Student: The target is NPC intracellular cholesterol transporter 2 homolog a-like, from the cat flea, and the binder is a 91-residue minibinder. What kind of surface does the binder cover? Here are the two starting sequences.
Target: MRLFVVFSYYCALGSSSYKSLQNVSDRNTPLPDSVEVAGCDRLPCSLKRGTDSLTEVKLTLPSDTATLAPYVKAKVGGLTVPYPLPPHLNNACDHLNDGAQCPLKKGDQVTYNLKVPVLQSYPSINLDLMVSLVDDSNESVVCFKIPCKVV
Binder at the start: NPEEEKLKLIRKEVLFVFHLGKKFIEQNVDLSDEDFLKKFGFEYDGPDEEKEKVINAIKEQRKKFLKKLKNPRKRKLLKLMMNFMIKKIRQ

Backbone model:
Amino acid sequence: MRLFVVFSYYCALGSSSYKSLQNVSDRNTPLPDSVEVAGCDRLPCSLKRGTDSLTEVKLTLPSDTATLAPYVKAKVGGLTVPYPLPPHLNNACDHLNDGAQCPLKKGDQVTYNLKVPVLQSYPSINLDLMVSLVDDSNESVVCFKIPCKVV
Amino acid sequence: NPEEEKLKLIRKEVLFVFHLGKKFIEQNVDLSDEDFLKKFGFEYDGPDEEKEKVINAIKEQRKKFLKKLKNPRKRKLLKLMMNFMIKKIRQ
């Protein structure tokens, strides 16, 4: 058993725009329909310091969904820690394409625009960005991981 | 030297973690190292033989961050720069 402090249902694996992503560990975690990282055509995706990393996540809601929250973690070496998002980015309902708004219905197909700030102060490092979207029932509706490097 | 390169990598990884957790570190300056490690909420699933090196790197980096936050020279220098700017404006 590893030294994980479990935060319930979070794990992350998924697809990139170049079709070479893996879903992580939790066999029951739903995969997104697609994941496209802006400017990334080959893993690991480059996260440029002083910019925001932009990712389009297409998903189909498995249930009626009143709220939707992103949870991002960074895995660096053997360590996994929260990657906090600023308050204006911590509500996925505010970042859906094509006028989609919560509440959403089971079977709705939506595009979530994930924005992850990459601060100028970050050292150059390899990491996995682990992303989960969690609904009002505290269930992960999508979970994926992106191999990245800070540049 | 593979051992030296591994330690450098571990320290860089821990440094990145502290940048992510900067707000938490600043809000918890009075915790003991043991209480800090418990409350920080990191998860470790790397090799068992490297775990102690990682824990020690975390403790070392915490000392560095806390020292920088409590550095009176930086605060005094900033105050002096502000006073200089005010004096220059008034002239």

Tutor: It covers a mostly nonpolar patch with positive charge at one edge. One side is a target strand running from Lys73 to Pro82. The other is a set of loops rich in proline and aromatic residues, including Tyr83, Pro84, Tyr122, Pro123 and Ile125. The binder's first helix lies over the loops and part of the strand, its loop at 42 to 45 runs beside the strand, and Val54 on its third helix touches target Leu79. The structures are modelled, and every gain, loss or tie we discuss is a computed estimate, not a measurement.

Student: Start with the binder's loop. Tyr44 packs on target Gly78 and Leu79. What does arginine in place of Tyr44 do?

Tutor: It ranks about level with the starting design, so the start remains the current lead. Arg44 leaves Gly78 and Leu79 and rests on target Tyr18 instead, while the pose shifts. Nearby, binder Lys51 and Ile55 pick up Gly78 and Leu79, which may be why the swap costs so little.

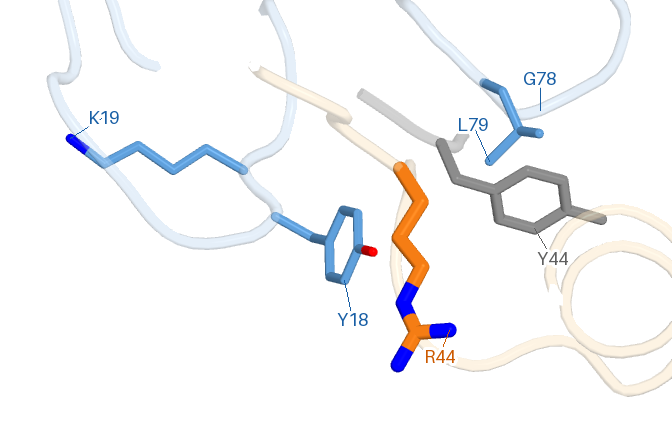
Arginine in place of Tyr44, old side chain gray and new one orange, with target Tyr18, Lys19, Gly78 and Leu79 in blue and the old binder laid onto the new pose. Dashes in these pictures mark polar contacts in a single prediction; the text follows the consensus of the predictions, so the two can differ.

Student: Now a pair on two helices: phenylalanine in place of Leu9 and valine in place of Ile58. Leu9 only grazes target Ile125, and Ile58 only grazes Leu79.

Tutor: Together they are predicted to destabilize the complex, and the lead is unchanged. Both slight touches disappear. Contacts this small don't really explain the result, and nothing here separates the two edits.

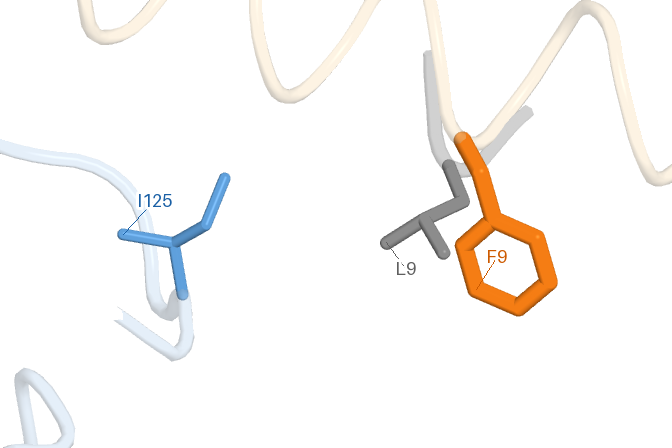
Phenylalanine in place of Leu9, with target Ile125.

Student: Phe16 sits mid-helix against target Val76, Tyr122, Pro123, Ile125 and Leu127. What if valine replaces Phe16 and histidine replaces Tyr44?

Tutor: This variant is inferior by the score, so it is set aside. Val16 keeps Val76 and Ile125 but loses the other three, and His44 has only a faint touch on Gly78. Valine is much smaller than phenylalanine, so it probably covers less of the patch, though the histidine could share the blame.

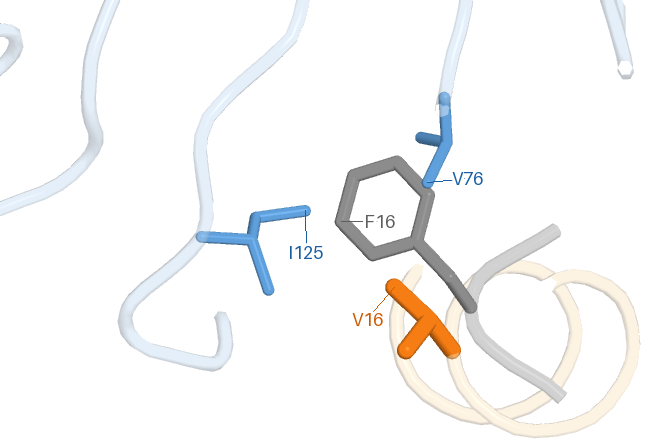
Valine in place of Phe16, with target Val76 and Ile125 and the old binder laid onto the new pose.

Student: On the same helix, Glu13 touches target Val76 and Ile125, and Leu15 packs on Pro123. How about methionine in place of both?

Tutor: Predicted affinity decreases, and the lead stays put. Met13 trades Ile125 for Leu79, while Met15 still packs on Pro123. Other binder residues even gain contacts, so the contact changes don't account for the loss, and the two edits can't be told apart.

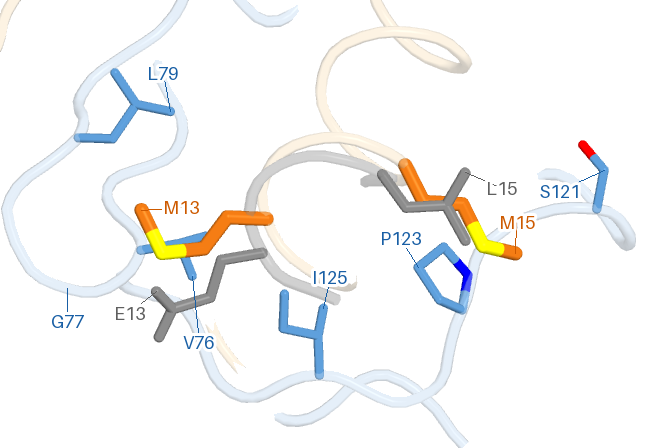
Methionine in place of Glu13 and of Leu15, with target Val76, Gly77, Leu79, Ser121, Pro123 and Ile125.

Student: Next, glutamate in place of Gly41, a loop residue that grazes target Thr80, along with isoleucine in place of Val54.

Tutor: The pair is predicted to stabilize the complex, and it becomes the current lead. Glu41 now packs on target Pro82, and Ile54 holds the same Leu79 contact that Val54 had. Both new side chains are larger, which may help them fill space, but the credit belongs to the pair.

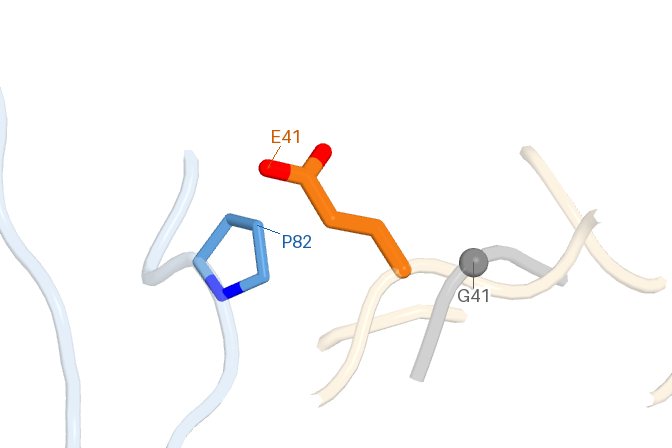
Glutamate in place of Gly41, with target Pro82.

Student: With Glu41 and Ile54 in place, what about glutamate for Leu15, the residue on target Pro123?

Tutor: It is expected to hurt, and the lead holds. Glu15 still reaches Pro123, but Lys12 loses its side-chain hydrogen bond to the backbone of target Ser124, and Val17 comes away from Val81. A likely reason is that a charged group suits a nonpolar proline less well than leucine does.

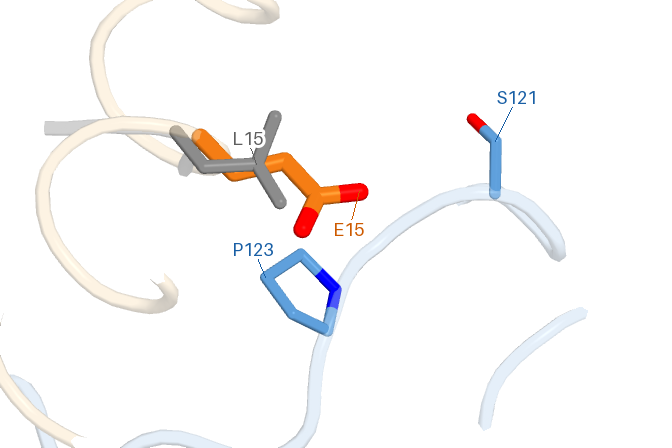
Glutamate in place of Leu15, with target Ser121 and Pro123.

Student: Leu20, further along the helix, packs on target Tyr83 and Tyr122. Suppose proline replaces it, and Glu41 goes back to glycine.

Tutor: This one is expected to be a far weaker binder, and it is dropped. The model settles on no reliable placement, so there are no new contacts to read. Proline tends to break a helix, which is a plausible cause, but the glycine came with it.

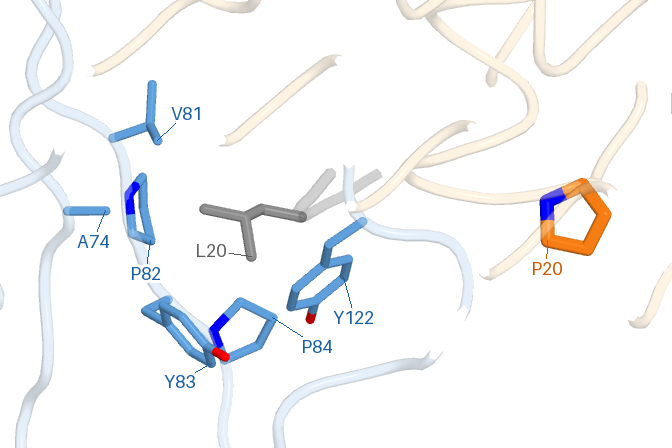
Proline in place of Leu20, with target Ala74, Val81, Pro82, Tyr83, Pro84 and Tyr122 and the variant laid onto the earlier design's pose.

Student: Back to the loop: tryptophan in place of Glu41 and tyrosine in place of Glu43, whose backbone hydrogen-bonds with the backbone of target Thr80.

Tutor: The pair is predicted to destabilize the complex badly, so the lead doesn't change. Trp41 swaps Pro82 for a slight touch on Ser15. Tyr43 gains Tyr71, Lys73 and Pro82 but gives up the backbone bond to Thr80. Two bulky rings may be more than this loop can seat without moving, and the pose does shift.

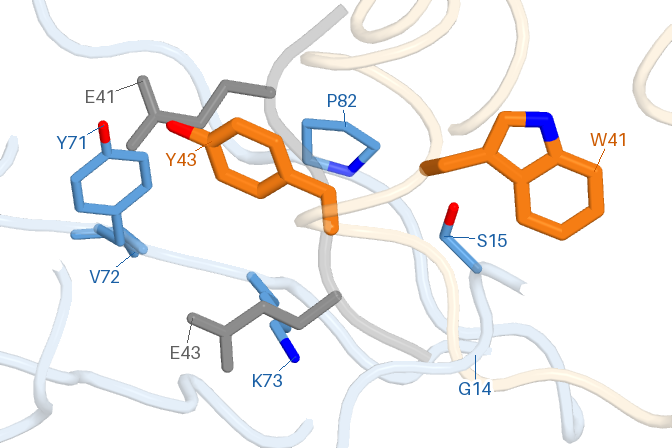
Tyrosine in place of Glu43 and tryptophan in place of Glu41, with target Gly14, Ser15, Tyr71, Val72, Lys73 and Pro82 and the old binder laid onto the new pose.

Student: Could asparagine replace Glu13 on its own?

Tutor: By the score it is inferior, and the lead is kept. Asn13 holds Val76 but loses Ile125, the same contact methionine lost here. Both edits also remove the negative charge, although the contacts show no partner for it, so the reason stays open.

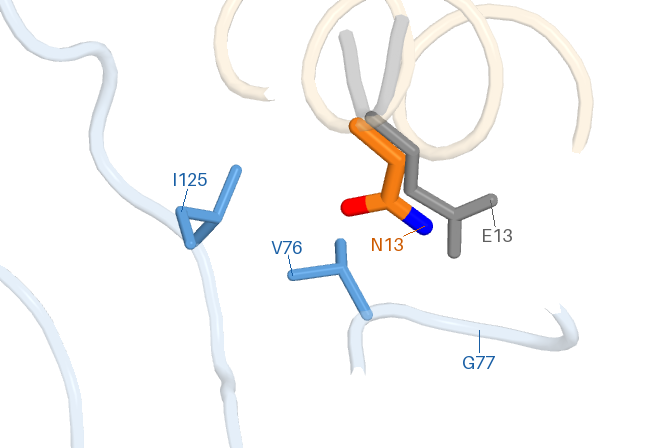
Asparagine in place of Glu13, with target Val76, Gly77 and Ile125.

Student: Then valine in place of Leu20, paired with threonine in place of Gly46, a loop residue that grazes target Gly78.

Tutor: Predicted affinity drops sharply, and the lead survives. Val20 still touches Tyr83 and Tyr122, and Thr46 still grazes Gly78. The change shows up elsewhere: Glu43's backbone bond moves from Thr80 to Gly78, and Glu41 leaves Pro82. The edited positions alone don't explain so large a loss, and either could be responsible.

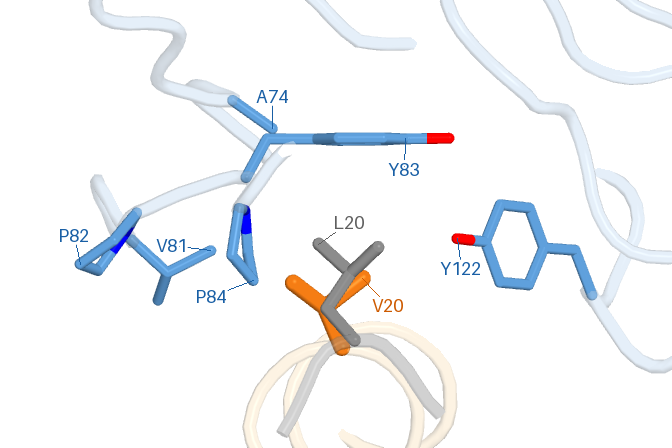
Valine in place of Leu20, with target Ala74, Val81, Pro82, Tyr83, Pro84 and Tyr122.

Student: Phe42 packs on target Leu79. Does leucine do the same job?

Tutor: No, leucine is expected to be a weaker binder here, and the lead stands. Leu42 finds no lasting contact on the target, and Lys12 loses its bond to Ser124 as the pose shifts. The smaller side chain, without a ring, probably can't cover Leu79 as phenylalanine does.

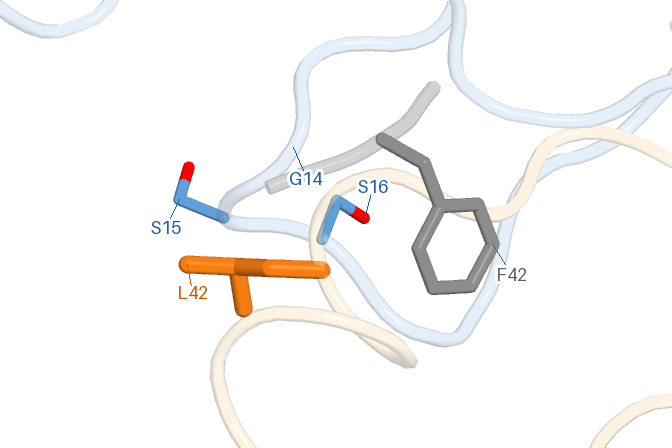
Leucine in place of Phe42, with target Gly14, Ser15 and Ser16 and the old binder laid onto the new pose.

Student: Asp45 forms a salt bridge with target Lys75, and its backbone bonds with that of Gly78. What about alanine there?

Tutor: The edit is predicted to destabilize the complex, so Asp45 is retained. Both interactions vanish, and Ala45 rests on Leu13 and Lys73 instead. Alanine has no charge to offer a lysine, which probably accounts for part of the loss.

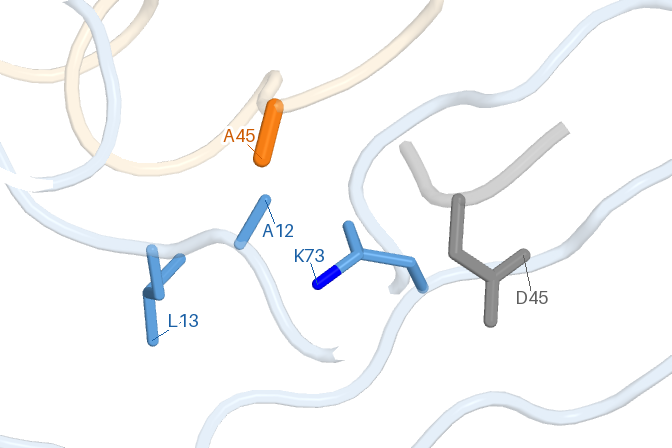
Alanine in place of Asp45, with target Ala12, Leu13 and Lys73 and the old binder laid onto the new pose.

Student: Let's test position 41 alone, with tyrosine in place of Glu41.

Tutor: It is much inferior by the score, and the lead keeps its glutamate. Tyr41 leaves Pro82 for Leu21 and Lys73, and Lys12 loses both Ser124 and Ile125. As with tryptophan, a large ring seems to fit this spot poorly, and here no second edit clouds the result.

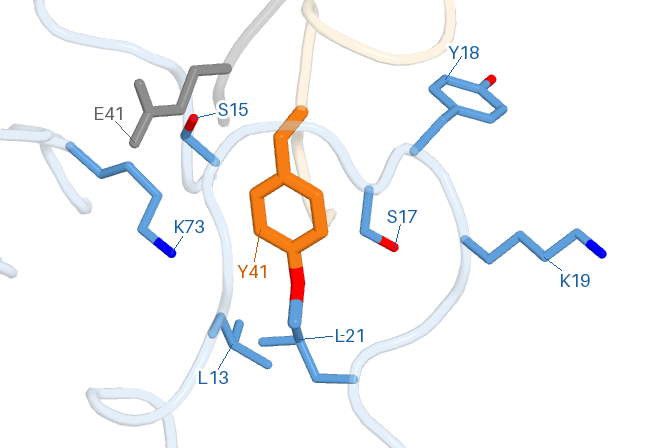
Tyrosine in place of Glu41, with target Leu13, Ser15, Ser17, Tyr18, Lys19, Leu21 and Lys73 and the old binder laid onto the new pose.

Student: Lys12 keeps coming up. It touches target Pro123, Ser124 and Ile125 and hydrogen-bonds to Ser124's backbone. What does phenylalanine do in its place?

Tutor: It is expected to hurt a great deal, so Lys12 remains. Phe12 keeps only Ile125, and Leu15 loses Pro123. Phenylalanine's side chain can't make the hydrogen bond that lysine made, which is a likely part of the cost.

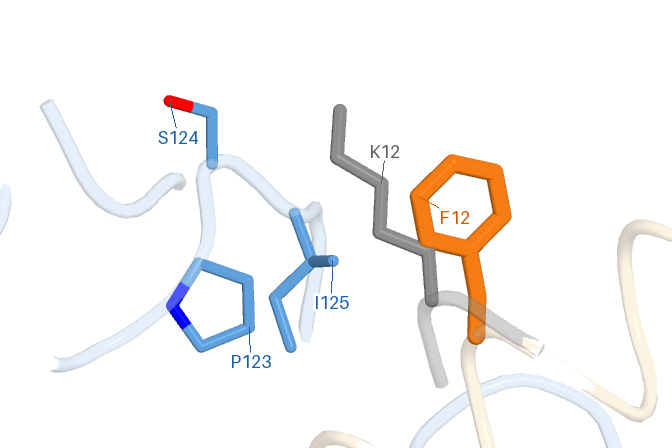
Phenylalanine in place of Lys12, with target Pro123, Ser124 and Ile125.

Student: Another pair: glutamine in place of Glu13 and phenylalanine in place of Glu43.

Tutor: Predicted affinity falls heavily, and the lead is untouched. Gln13 keeps Val76 but loses Ile125. Phe43 lands on Tyr71, Val72 and Pro82, yet the backbone bond to Thr80 is gone, just as with tyrosine. A bulky ring at 43 may push the loop off the strand, though glutamine may contribute.

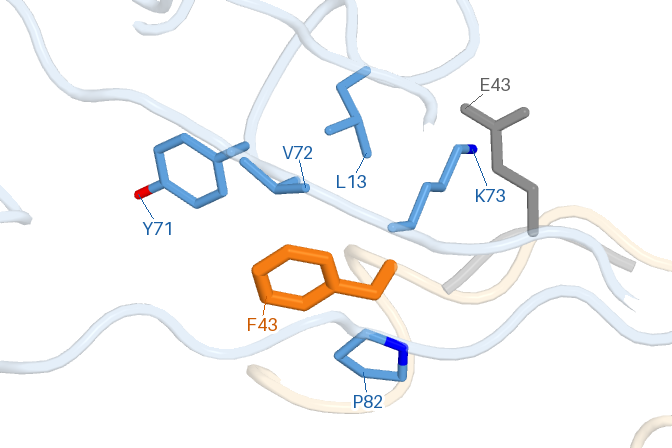
Phenylalanine in place of Glu43, with target Leu13, Tyr71, Val72, Lys73 and Pro82 and the old binder laid onto the new pose.

Student: And tyrosine in place of Phe16, with glutamate in place of Val14, which grazes target Leu79?

Tutor: This variant is far inferior by the score, and the lead is retained. No trustworthy pose emerges, so its contacts can't be compared. Both edits add polarity to a nonpolar region, a plausible problem, but their effects can't be separated.

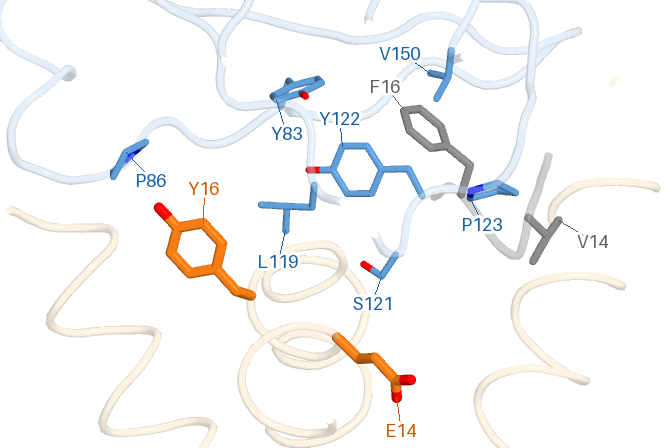
Tyrosine in place of Phe16 and glutamate in place of Val14, with target Tyr83, Pro86, Leu119, Ser121, Tyr122, Pro123 and Val150 and the variant laid onto the earlier design's pose.

Student: Lys23, near the far end of the first helix, has no steady contact with the target. What about isoleucine there?

Tutor: It is predicted to stabilize the complex, and it becomes the current lead. Ile23 packs on target Pro84, Leu20 joins it there while giving up Tyr122, and Phe24 gains Pro82 and Pro84. A nonpolar side chain probably suits this proline-rich stretch better than a charged one.

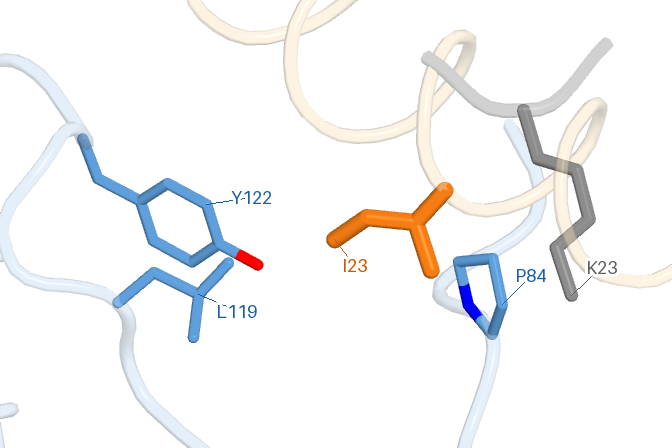
Isoleucine in place of Lys23, with target Pro84, Leu119 and Tyr122.

Student: In this lead, Phe16 also touches target Tyr83. What does valine in place of Phe16 do by itself?

Tutor: It is expected to be a much weaker binder, so the lead keeps Phe16. Val16 holds Val76, Pro123 and Ile125 but loses Tyr83, Tyr122 and Leu127. With no partner edit this time, the loss belongs to valine, most likely because it is too small to span the patch.

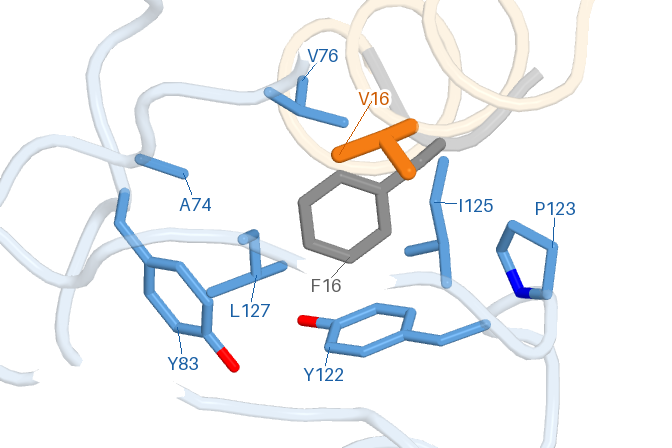
Valine in place of Phe16, with target Ala74, Val76, Tyr83, Tyr122, Pro123, Ile125 and Leu127.

Student: So which design comes out on top?

Tutor: The one carrying Glu41, Ile54 and Ile23, which is predicted to be far better than the start. In its model, Glu41 also forms a salt bridge with target Lys73.
Best design: NPEEEKLKLIRKEVLFVFHLGKIFIEQNVDLSDEDFLKKFEFEYDGPDEEKEKIINAIKEQRKKFLKKLKNPRKRKLLKLMMNFMIKKIRQ

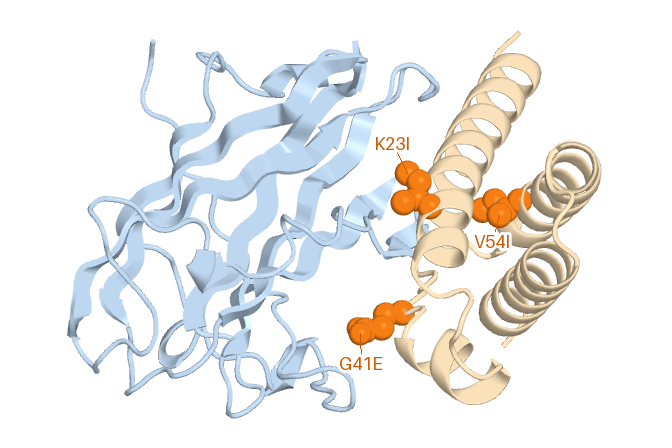
The whole final complex, target pale blue and binder pale orange, with the side chains that differ from the start as orange spheres.

Student: What does this target want from a binder, then?

Tutor: Whether any of these designs really binds is unknown, but the predictions favor a nonpolar helix face over the loops. Position 16 wants the full size of phenylalanine, since valine alone costs a lot. Position 15 favors leucine over a charged glutamate, and position 23 favors isoleucine against Pro84. Leucine at 20 is the safer choice, though its replacements were only tried alongside other edits.

Beside the strand, the predictions favor phenylalanine at 42 to cover Leu79, and acidic residues near the target's lysines: aspartate at 45 facing Lys75, and glutamate at 41, which ends up paired with Lys73. Glu41 arrived together with Ile54, so that gain is shared. Glutamate also looks best at 43, where the backbone bond to Thr80 is lost with either ring, but those rings were never tested alone. Position 44 looks more forgiving, as arginine there made little difference.

Glutamate at 13 did better than asparagine, for reasons the contacts leave unclear. Lysine at 12 beat phenylalanine, even though its bond to Ser124 is absent from the final model. The things to avoid are large rings at 41 and probably at 43, a smaller side chain at 16, charge at 15 and, more tentatively, proline within the helix.